Design review of a minibinder against a DUF1330 domain-containing protein

A lone tryptophan, in a loop rich in glycine and valine, marked one end of the site on this DUF1330 domain-containing protein. At the other end lay a largely hydrophobic patch on and beside a helix. The binder was a 91-residue miniprotein with three helices. All structures and binding outcomes here came from computation, and none was measured.

Target sequence: MTAYALAHVRSVELCADIVEYLERIQGTMDPFGGRFAFHGGEKEVVEGAWTGDLILIEFPTLDAVHSWWTSPEYRAIKNLRTDHMAADIVVFDTLPADYNVGATAAKLAKLL

Starting binder sequence: GALSEQTLKVILSMFMSQFQSLLRLQASGDGGREVTSSEFGEFERRLWEFVRKHFDSPAARSITERKLRKYRRRVRRRNRRVRAARARANQ

The two are predicted to dock like this:
Amino acid sequence: MTAYALAHVRSVELCADIVEYLERIQGTMDPFGGRFAFHGGEKEVVEGAWTGDLILIEFPTLDAVHSWWTSPEYRAIKNLRTDHMAADIVVFDTLPADYNVGATAAKLAKLL
Amino acid sequence: GALSEQTLKVILSMFMSQFQSLLRLQASGDGGREVTSSEFGEFERRLWEFVRKHFDSPAARSITERKLRKYRRRVRRRNRRVRAARARANQ
Repeated sequence: MTAYALAHVRSVELCADIVEYLERIQGTMDPFGGRFAFHGGEKEVVEGAWTGDLILIEFPTLDAVHSWWTSPEYRAIKNLRTDHMAADIVVFDTLPADYNVGATAAKLAKLL
Repeated sequence: GALSEQTLKVILSMFMSQFQSLLRLQASGDGGREVTSSEFGEFERRLWEFVRKHFDSPAARSITERKLRKYRRRVRRRNRRVRAARARANQ
């Protein structure tokens, strides 16, 4: 199913290496069908507080995300980012189209 | 070669996000403080120094000006909300 890589960027030292990374990253994702879903957009905080930036990358499958992450092409540029950025990154699959939150709520009510 | 428009937009977002985090401007409601003219001026100066160093085109200047104009309006709106909340708390 459609999968994502989500990054919460806590801080970054903006420099030439980060510029190079941003210019090269799409090329590393293209063989795996990766595309940015959120990158450089505005965020509105509707509840609580948020610090840092958010990046969301969409892939056709979770296997594609893992293949990209471990690819020689991505690994060749990864340190351009990691040398200058503090971030937490997770990858995850999506729910099927027929997911029903009501069924989940009923299951949770039985456990209370 | 010329840096892509998308790369510039991401860089500008990173500048704005760092500024917001430093000043805790990303809280909902009136949980922060006003941004001073001096603080915003210094932010703009640093951003323009970076853009001029790494992005050398009229298109990059135009994109940067539009993004800063929108961001400045957002900061001003937030400052008004903070002021109004303080005025109500002092009644």

The starting design was the first working design, against which variants were compared until one replaced it. Every substitution was in the binder.

Arg74, in the binder's third helix, formed a salt bridge with target Glu42. Arg74→Lys gave no real change in predicted binding. Lysine made the same bridge, suggesting that either long cation could serve, and the working design kept arginine.

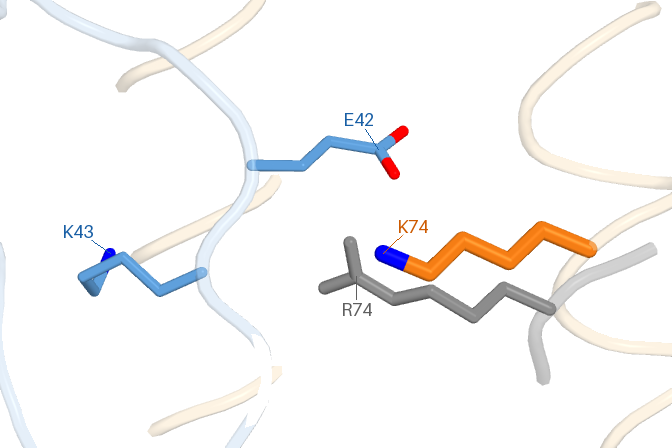
Arg74→Lys near target Glu42 and Lys43, with the old side chain gray, the new one orange and target residues blue. Here and below, any dashes link polar atoms that lie close in one sampled model; some don't hold up in repeat predictions, and the text doesn't count them.

Gln18→Glu changed a first-helix residue that packed against target Val12 and hydrogen-bonded to its backbone. Predicted affinity worsened. Glutamate kept the packing but lost the bond, probably because a carboxylate cannot donate a hydrogen to a backbone carbonyl as an amide can.

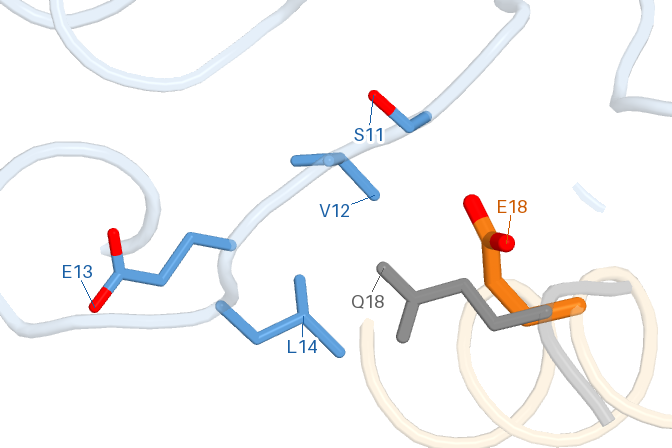
Gln18→Glu beside target Ser11, Val12, Glu13 and Leu14.

Next came Ser17→Ala + Ala27→Gly + Phe50→Leu + Lys67→Ala. Ser17 had bonded to the backbone of target Gly52 and touched Asp53, while loop residue Ala27 grazed target Val45, Gly48 and Ala49. Phe50, in the second helix, lay against target Leu14, Cys15 and Val19, and Lys67 had no lasting contact. According to the prediction, the set made the binder far worse at holding the target. No reliable complex emerged. Losing a hydroxyl or an aromatic ring could have mattered, but the effects were inseparable.

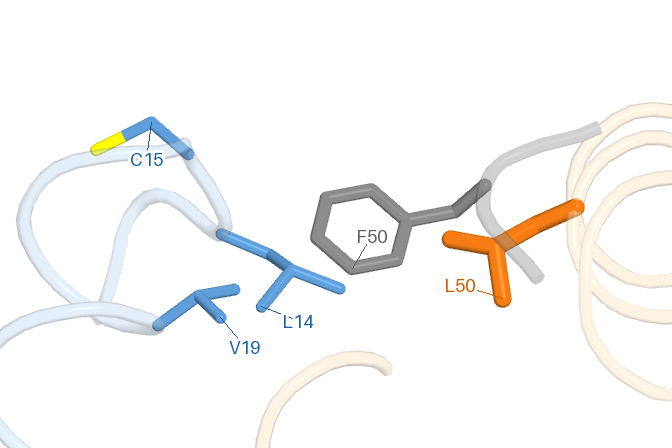
Phe50→Leu beside target Leu14, Cys15 and Val19.

Ser28→Asn altered a loop residue that rested on target Val45 and Glu47 and made two hydrogen bonds to the backbone of Gly48. Compared with the working design, it produced much looser predicted binding. The binder could not be placed with confidence, perhaps because asparagine was too large for such a close approach to the target's main chain.

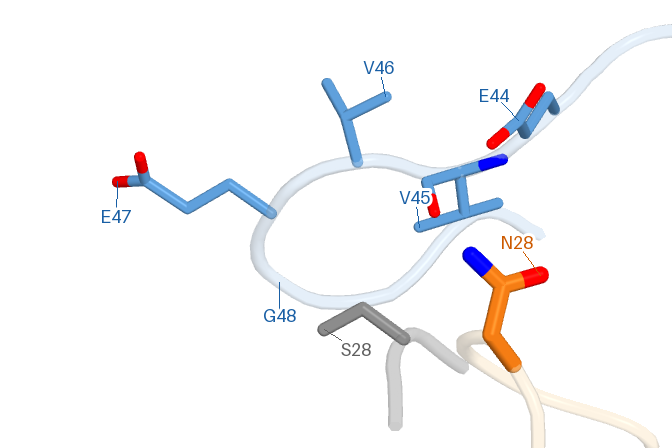
Ser28→Asn overlaid on the earlier pose, beside target Glu44 through Gly48.

Arg74→Val returned to the partner of target Glu42. Introducing it brought a steep decline in predicted binding, and the docking became uncertain. Valine lacks the reach and charge that arginine and lysine share, so loss of the salt bridge was a likely cause.

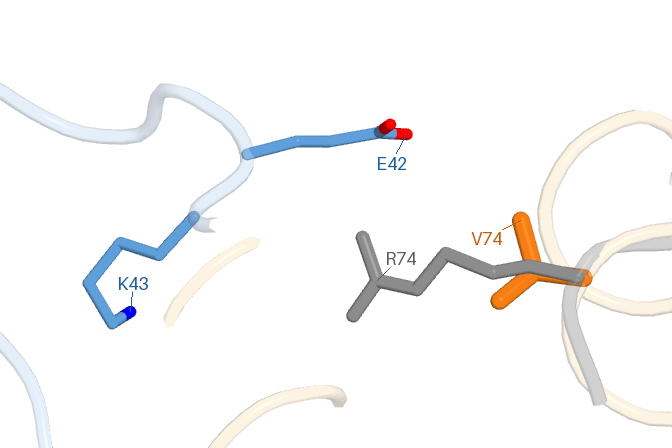
Arg74→Val overlaid on the earlier pose, near target Glu42 and Lys43.

Thr7, in the first helix, sat against target Leu22 and Glu23. Thr7→Val gave a better predicted binder and became the working design. Valine touched the same two residues. It has nearly threonine's shape, with a methyl in place of the hydroxyl, which probably suited the nonpolar leucine.

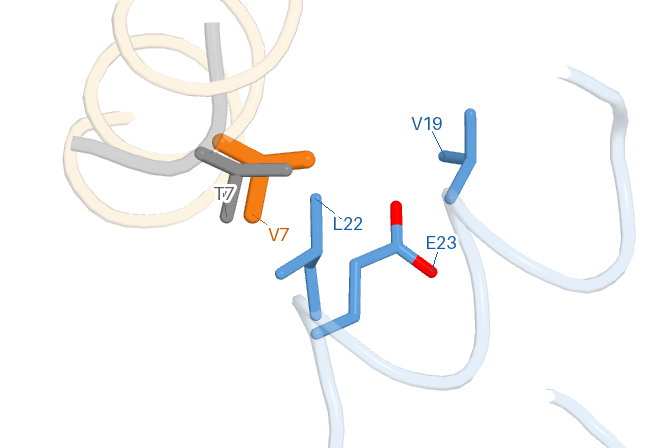
Thr7→Val beside target Val19, Leu22 and Glu23.

The following variant was Ile11→Val + Ser13→Ala + Ala27→Asn + Phe50→Tyr. Ile11 had touched target Leu22, Ser13 had bonded to the backbone of target Gly40, Ala27 had brushed target Val45, and Phe50 had covered target Leu14, Cys15 and Val19. Predicted affinity worsened sharply, leaving no dependable model of the complex. Thinner packing or a hydroxyl on the ring might have contributed, though no single substitution could be blamed.

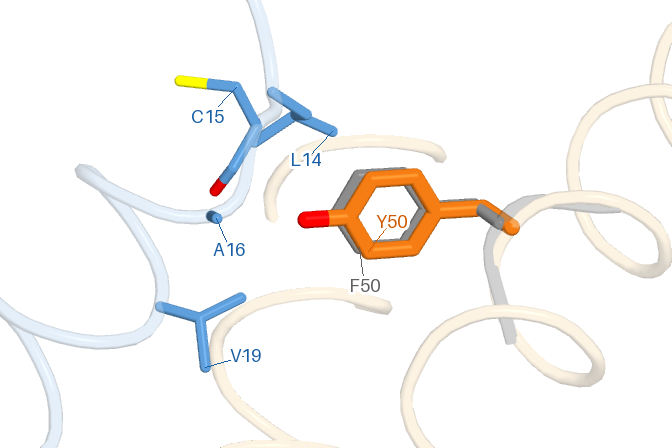
Phe50→Tyr overlaid on the earlier pose, beside target Leu14, Cys15, Ala16 and Val19.

In Val7→Lys + Gln26→Phe + Phe55→Leu + Lys70→Arg, the old Val7 had contacted target Leu22 and Glu23, and Phe55, in a loop, target Val19. Lys70 had just reached target Glu42, and loop residue Gln26 had no consistent partner. The prediction made this binder much worse at holding the target, and its position was unresolved. A charge beside Leu22 was one possible cause among several.

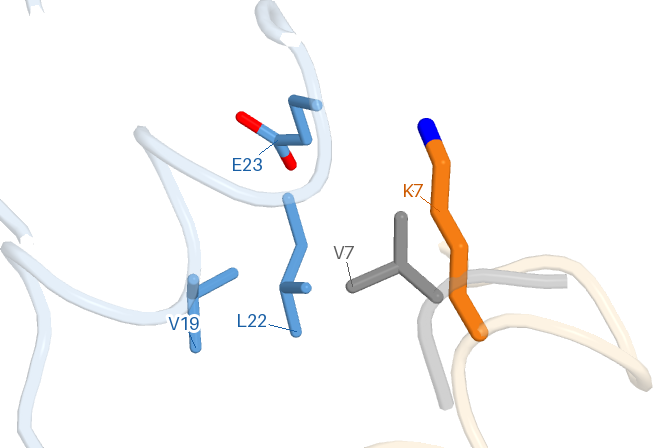
Val7→Lys beside target Val19, Leu22 and Glu23.

Ser28→Asn was tried again, now with Val7 present and the serine only skimming target Val45 and Gly48. Against the working design, it produced far looser computed binding, again without a trustworthy placement. Such light contacts did not explain the loss, although the repeat suggested that this loop accommodated asparagine poorly.

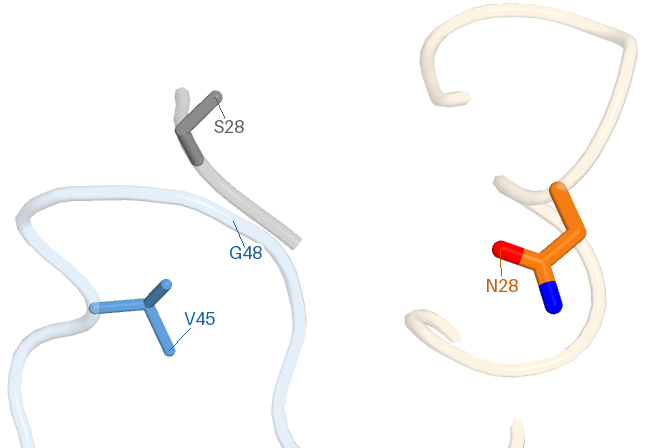
Ser28→Asn overlaid on the earlier pose, near target Val45 and Gly48.

Val10→Thr + Asp30→Glu + His54→Tyr + Arg81→Ala changed two interface residues and two with no regular target contact. Val10, in the first helix, had touched target Leu22 and His39, and His54, in the second, target Ala16. Introducing the set led to a decline in predicted binding. Thr10 and Tyr54 kept the same partners, so the contacts offered no clear explanation. A hydroxyl next to Leu22 may have been unfavorable, but it was not tested separately here.

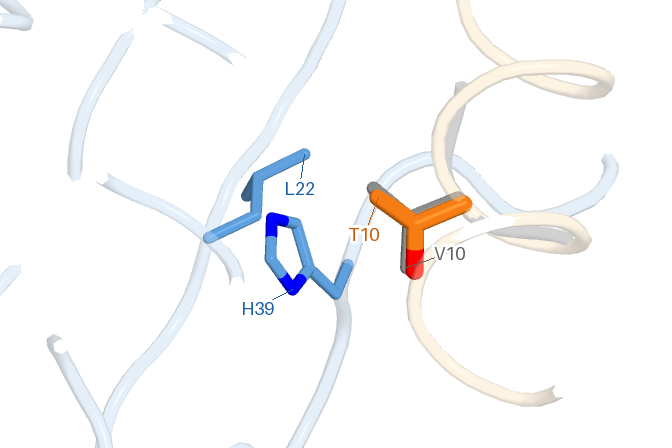
Val10→Thr beside target Leu22 and His39.

Gln26→Asn shortened the loop residue that lacked a consistent partner. The result was essentially no change in predicted binding. Asn26 lay against target Trp50 and formed a backbone-to-backbone hydrogen bond with it, while binder Ser28 picked up target Glu47. These added contacts brought no evident benefit, and the working design kept glutamine.

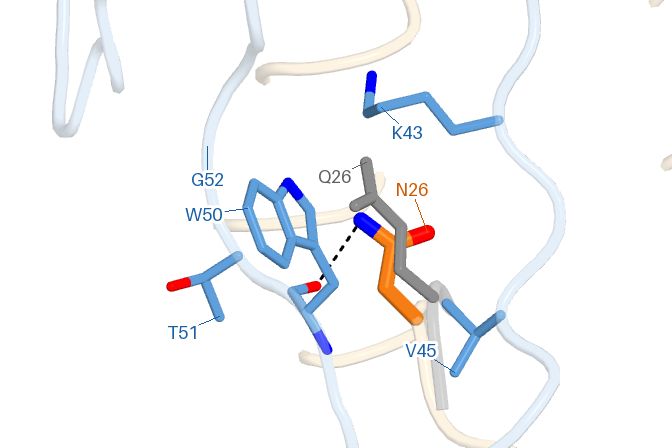
Gln26→Asn near target Lys43, Val45, Trp50, Thr51 and Gly52.

Gln26→Phe put an aromatic ring at the same unengaged position. Predicted affinity fell heavily, and no convincing arrangement of the two proteins was found. Despite the nearby target tryptophan, the loop seemed to prefer a polar amide. This substitution alone could therefore have accounted for the loss in the earlier combination containing it.

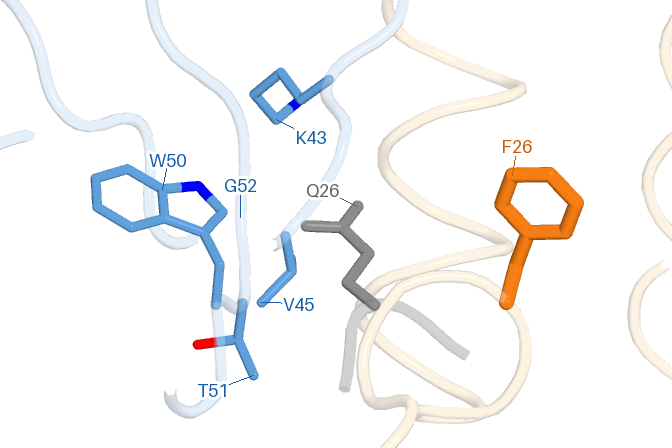
Gln26→Phe overlaid on the earlier pose, near target Val45, Trp50 and Thr51.

Ile11→Trp enlarged a first-helix side chain that touched target Leu22. According to the prediction, it left the binder far worse at holding the target, with its location in doubt. The indole was probably too bulky to fit between the two helices.

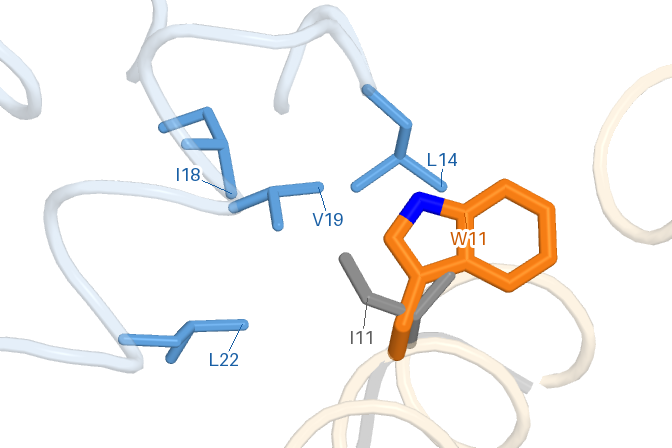
Ile11→Trp beside target Leu14, Ile18, Val19 and Leu22.

Phe15, one helical turn along, rested on target Leu14. Relative to the working design, Phe15→Asp produced looser predicted binding. The binder shifted, with Asp15 and Ser17 making backbone bonds to target Val12, Met16 meeting target Leu14, and Gln20 bonding to the backbone of target Arg10. Meanwhile, Met14 left target Leu14, and Gln18 and Ser21 lost their bonds to target Val12 and Gly52. A carboxylate was probably a poor neighbor for leucine, and the rearrangement did not compensate.

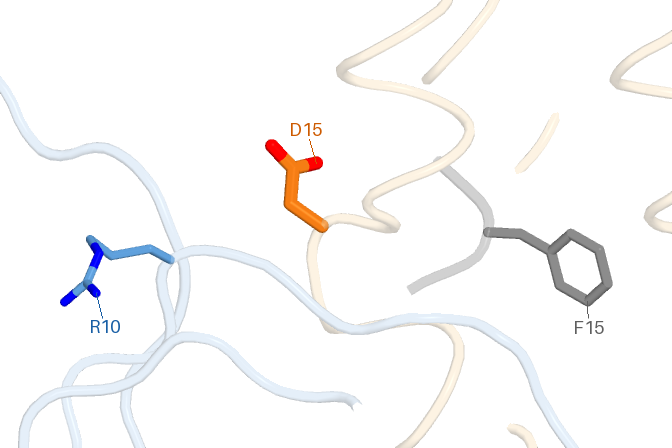
Phe15→Asp near target Arg10, with the old binder overlaid on the new pose.

Phe50→His placed a smaller, polar ring where the binder met target Leu14, Cys15 and Val19. With it came a large decline in predicted binding and no secure docking. A ring alone was apparently not enough for this nonpolar patch.

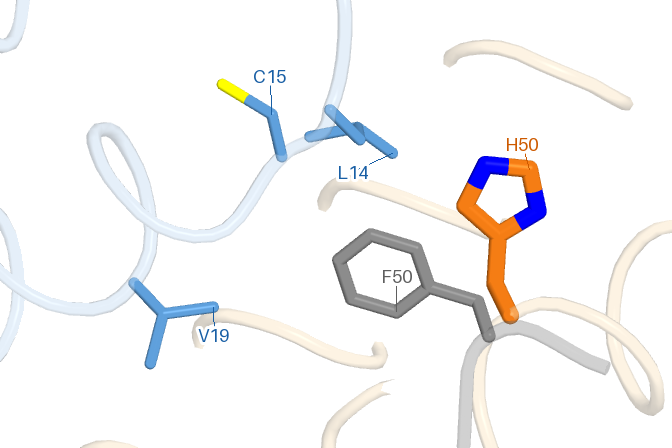
Phe50→His overlaid on the earlier pose, beside target Leu14, Cys15 and Val19.

Gln26→Leu revisited the loop glutamine, still without a stable target contact. It gave a much worse predicted binder, whose placement was unreliable. Leucine and phenylalanine were both hydrophobic, so polarity seemed to matter more than size, possibly through the loop's conformation. The contacts could not settle this.

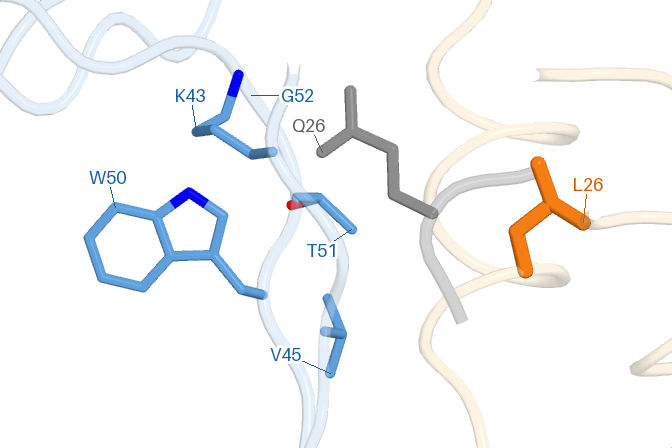
Gln26→Leu near target Lys43, Val45, Trp50, Thr51 and Gly52.

Phe50→Asp replaced the ring over target Leu14, Cys15 and Val19 with a short acid. Predicted affinity worsened greatly, and the complex was poorly defined. As with histidine, hydrophobic coverage was probably lost, here with the added cost of burying a charge.

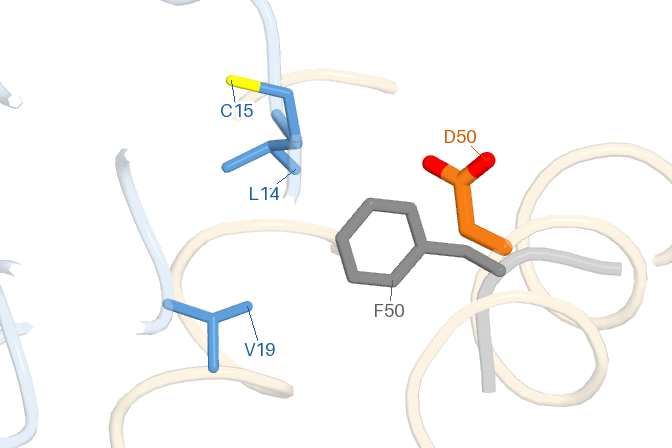
Phe50→Asp overlaid on the earlier pose, beside target Leu14, Cys15 and Val19.

Ser4, near the start of the first helix, made no sustained contact with the target. According to the prediction, Ser4→Arg made the binder better at holding it, and this became the working design. Arg4 formed a salt bridge with target Glu23, and binder Gln26 gained a backbone bond to target Trp50. The likely advantage was a long cation reaching an acid at the edge of the hydrophobic patch.

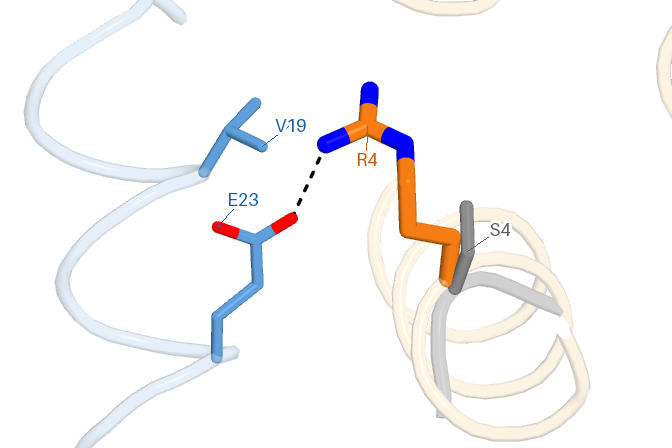
Ser4→Arg near target Val19 and Glu23.

Ser13→Thr + Ser21→Asp + Gln26→Asn + Ala27→Val spanned the first helix and the loop after it. Ser13 and Ser21 had bonded to the backbones of target Gly40 and Gly52, respectively. Gln26 had by now packed against and bonded to target Trp50, and Ala27 had lightly met target Val45, Gly48 and Ala49. Compared with the working design, the set produced tighter predicted binding and was carried forward.

Thr13 lay on target Gly41 instead of bonding to Gly40, and Asp21 kept the Gly52 bond while adding target Thr51. Asn26 and Val27 kept their predecessors' contacts. Binder Ser17 switched its bond from target Gly52 to Asp53, Ser28 gained target Val46, and Gln18 lost some packing on target Val12. A closer fit along the tryptophan loop was plausible, but no single substitution could be credited.

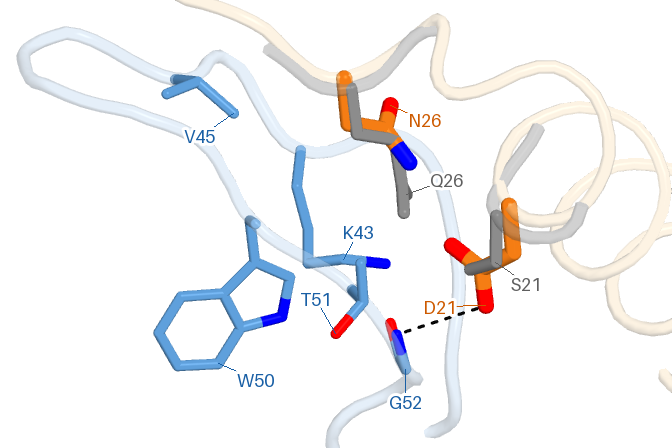
Gln26→Asn and Ser21→Asp near target Lys43, Val45, Trp50, Thr51 and Gly52.

That variant was the best overall, carrying Ser4→Arg + Thr7→Val + Ser13→Thr + Ser21→Asp + Gln26→Asn + Ala27→Val. Its interface was modelled with confidence, and its predicted binding was far better than the starting design's.

Final binder sequence: GALREQVLKVILTMFMSQFQDLLRLNVSGDGGREVTSSEFGEFERRLWEFVRKHFDSPAARSITERKLRKYRRRVRRRNRRVRAARARANQ

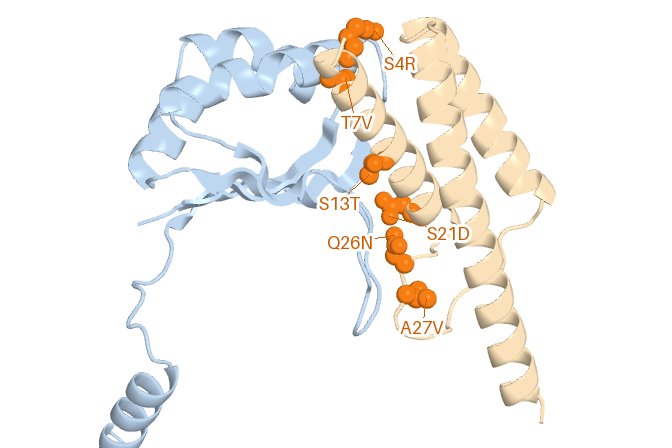
The whole final complex, with the target pale blue, the binder pale orange and side chains differing from the start as orange spheres.

Overall, the predictions favored well-fitted nonpolar side chains over target Leu14, Val19 and Leu22, supplied by binder Val7, Val10, Ile11, Met14, Phe15, Phe50 and Phe55. They favored long cations facing the flanking acids, with binder Arg4 at target Glu23 and arginine or lysine at binder position 74 for target Glu42. The target's backbone was best met by the amide of binder Gln18 at Val12, a small Ser28 at Gly48, and glutamine or asparagine at binder position 26 beside Trp50. Binder Ser17 and Asp21 completed the polar contacts, though neither was tested alone. The predictions argued against polar or charged replacements for binder Phe50, acids at 15 or 18, tryptophan at 11, hydrophobic side chains at 26, asparagine at 28 and a short, uncharged residue at 74.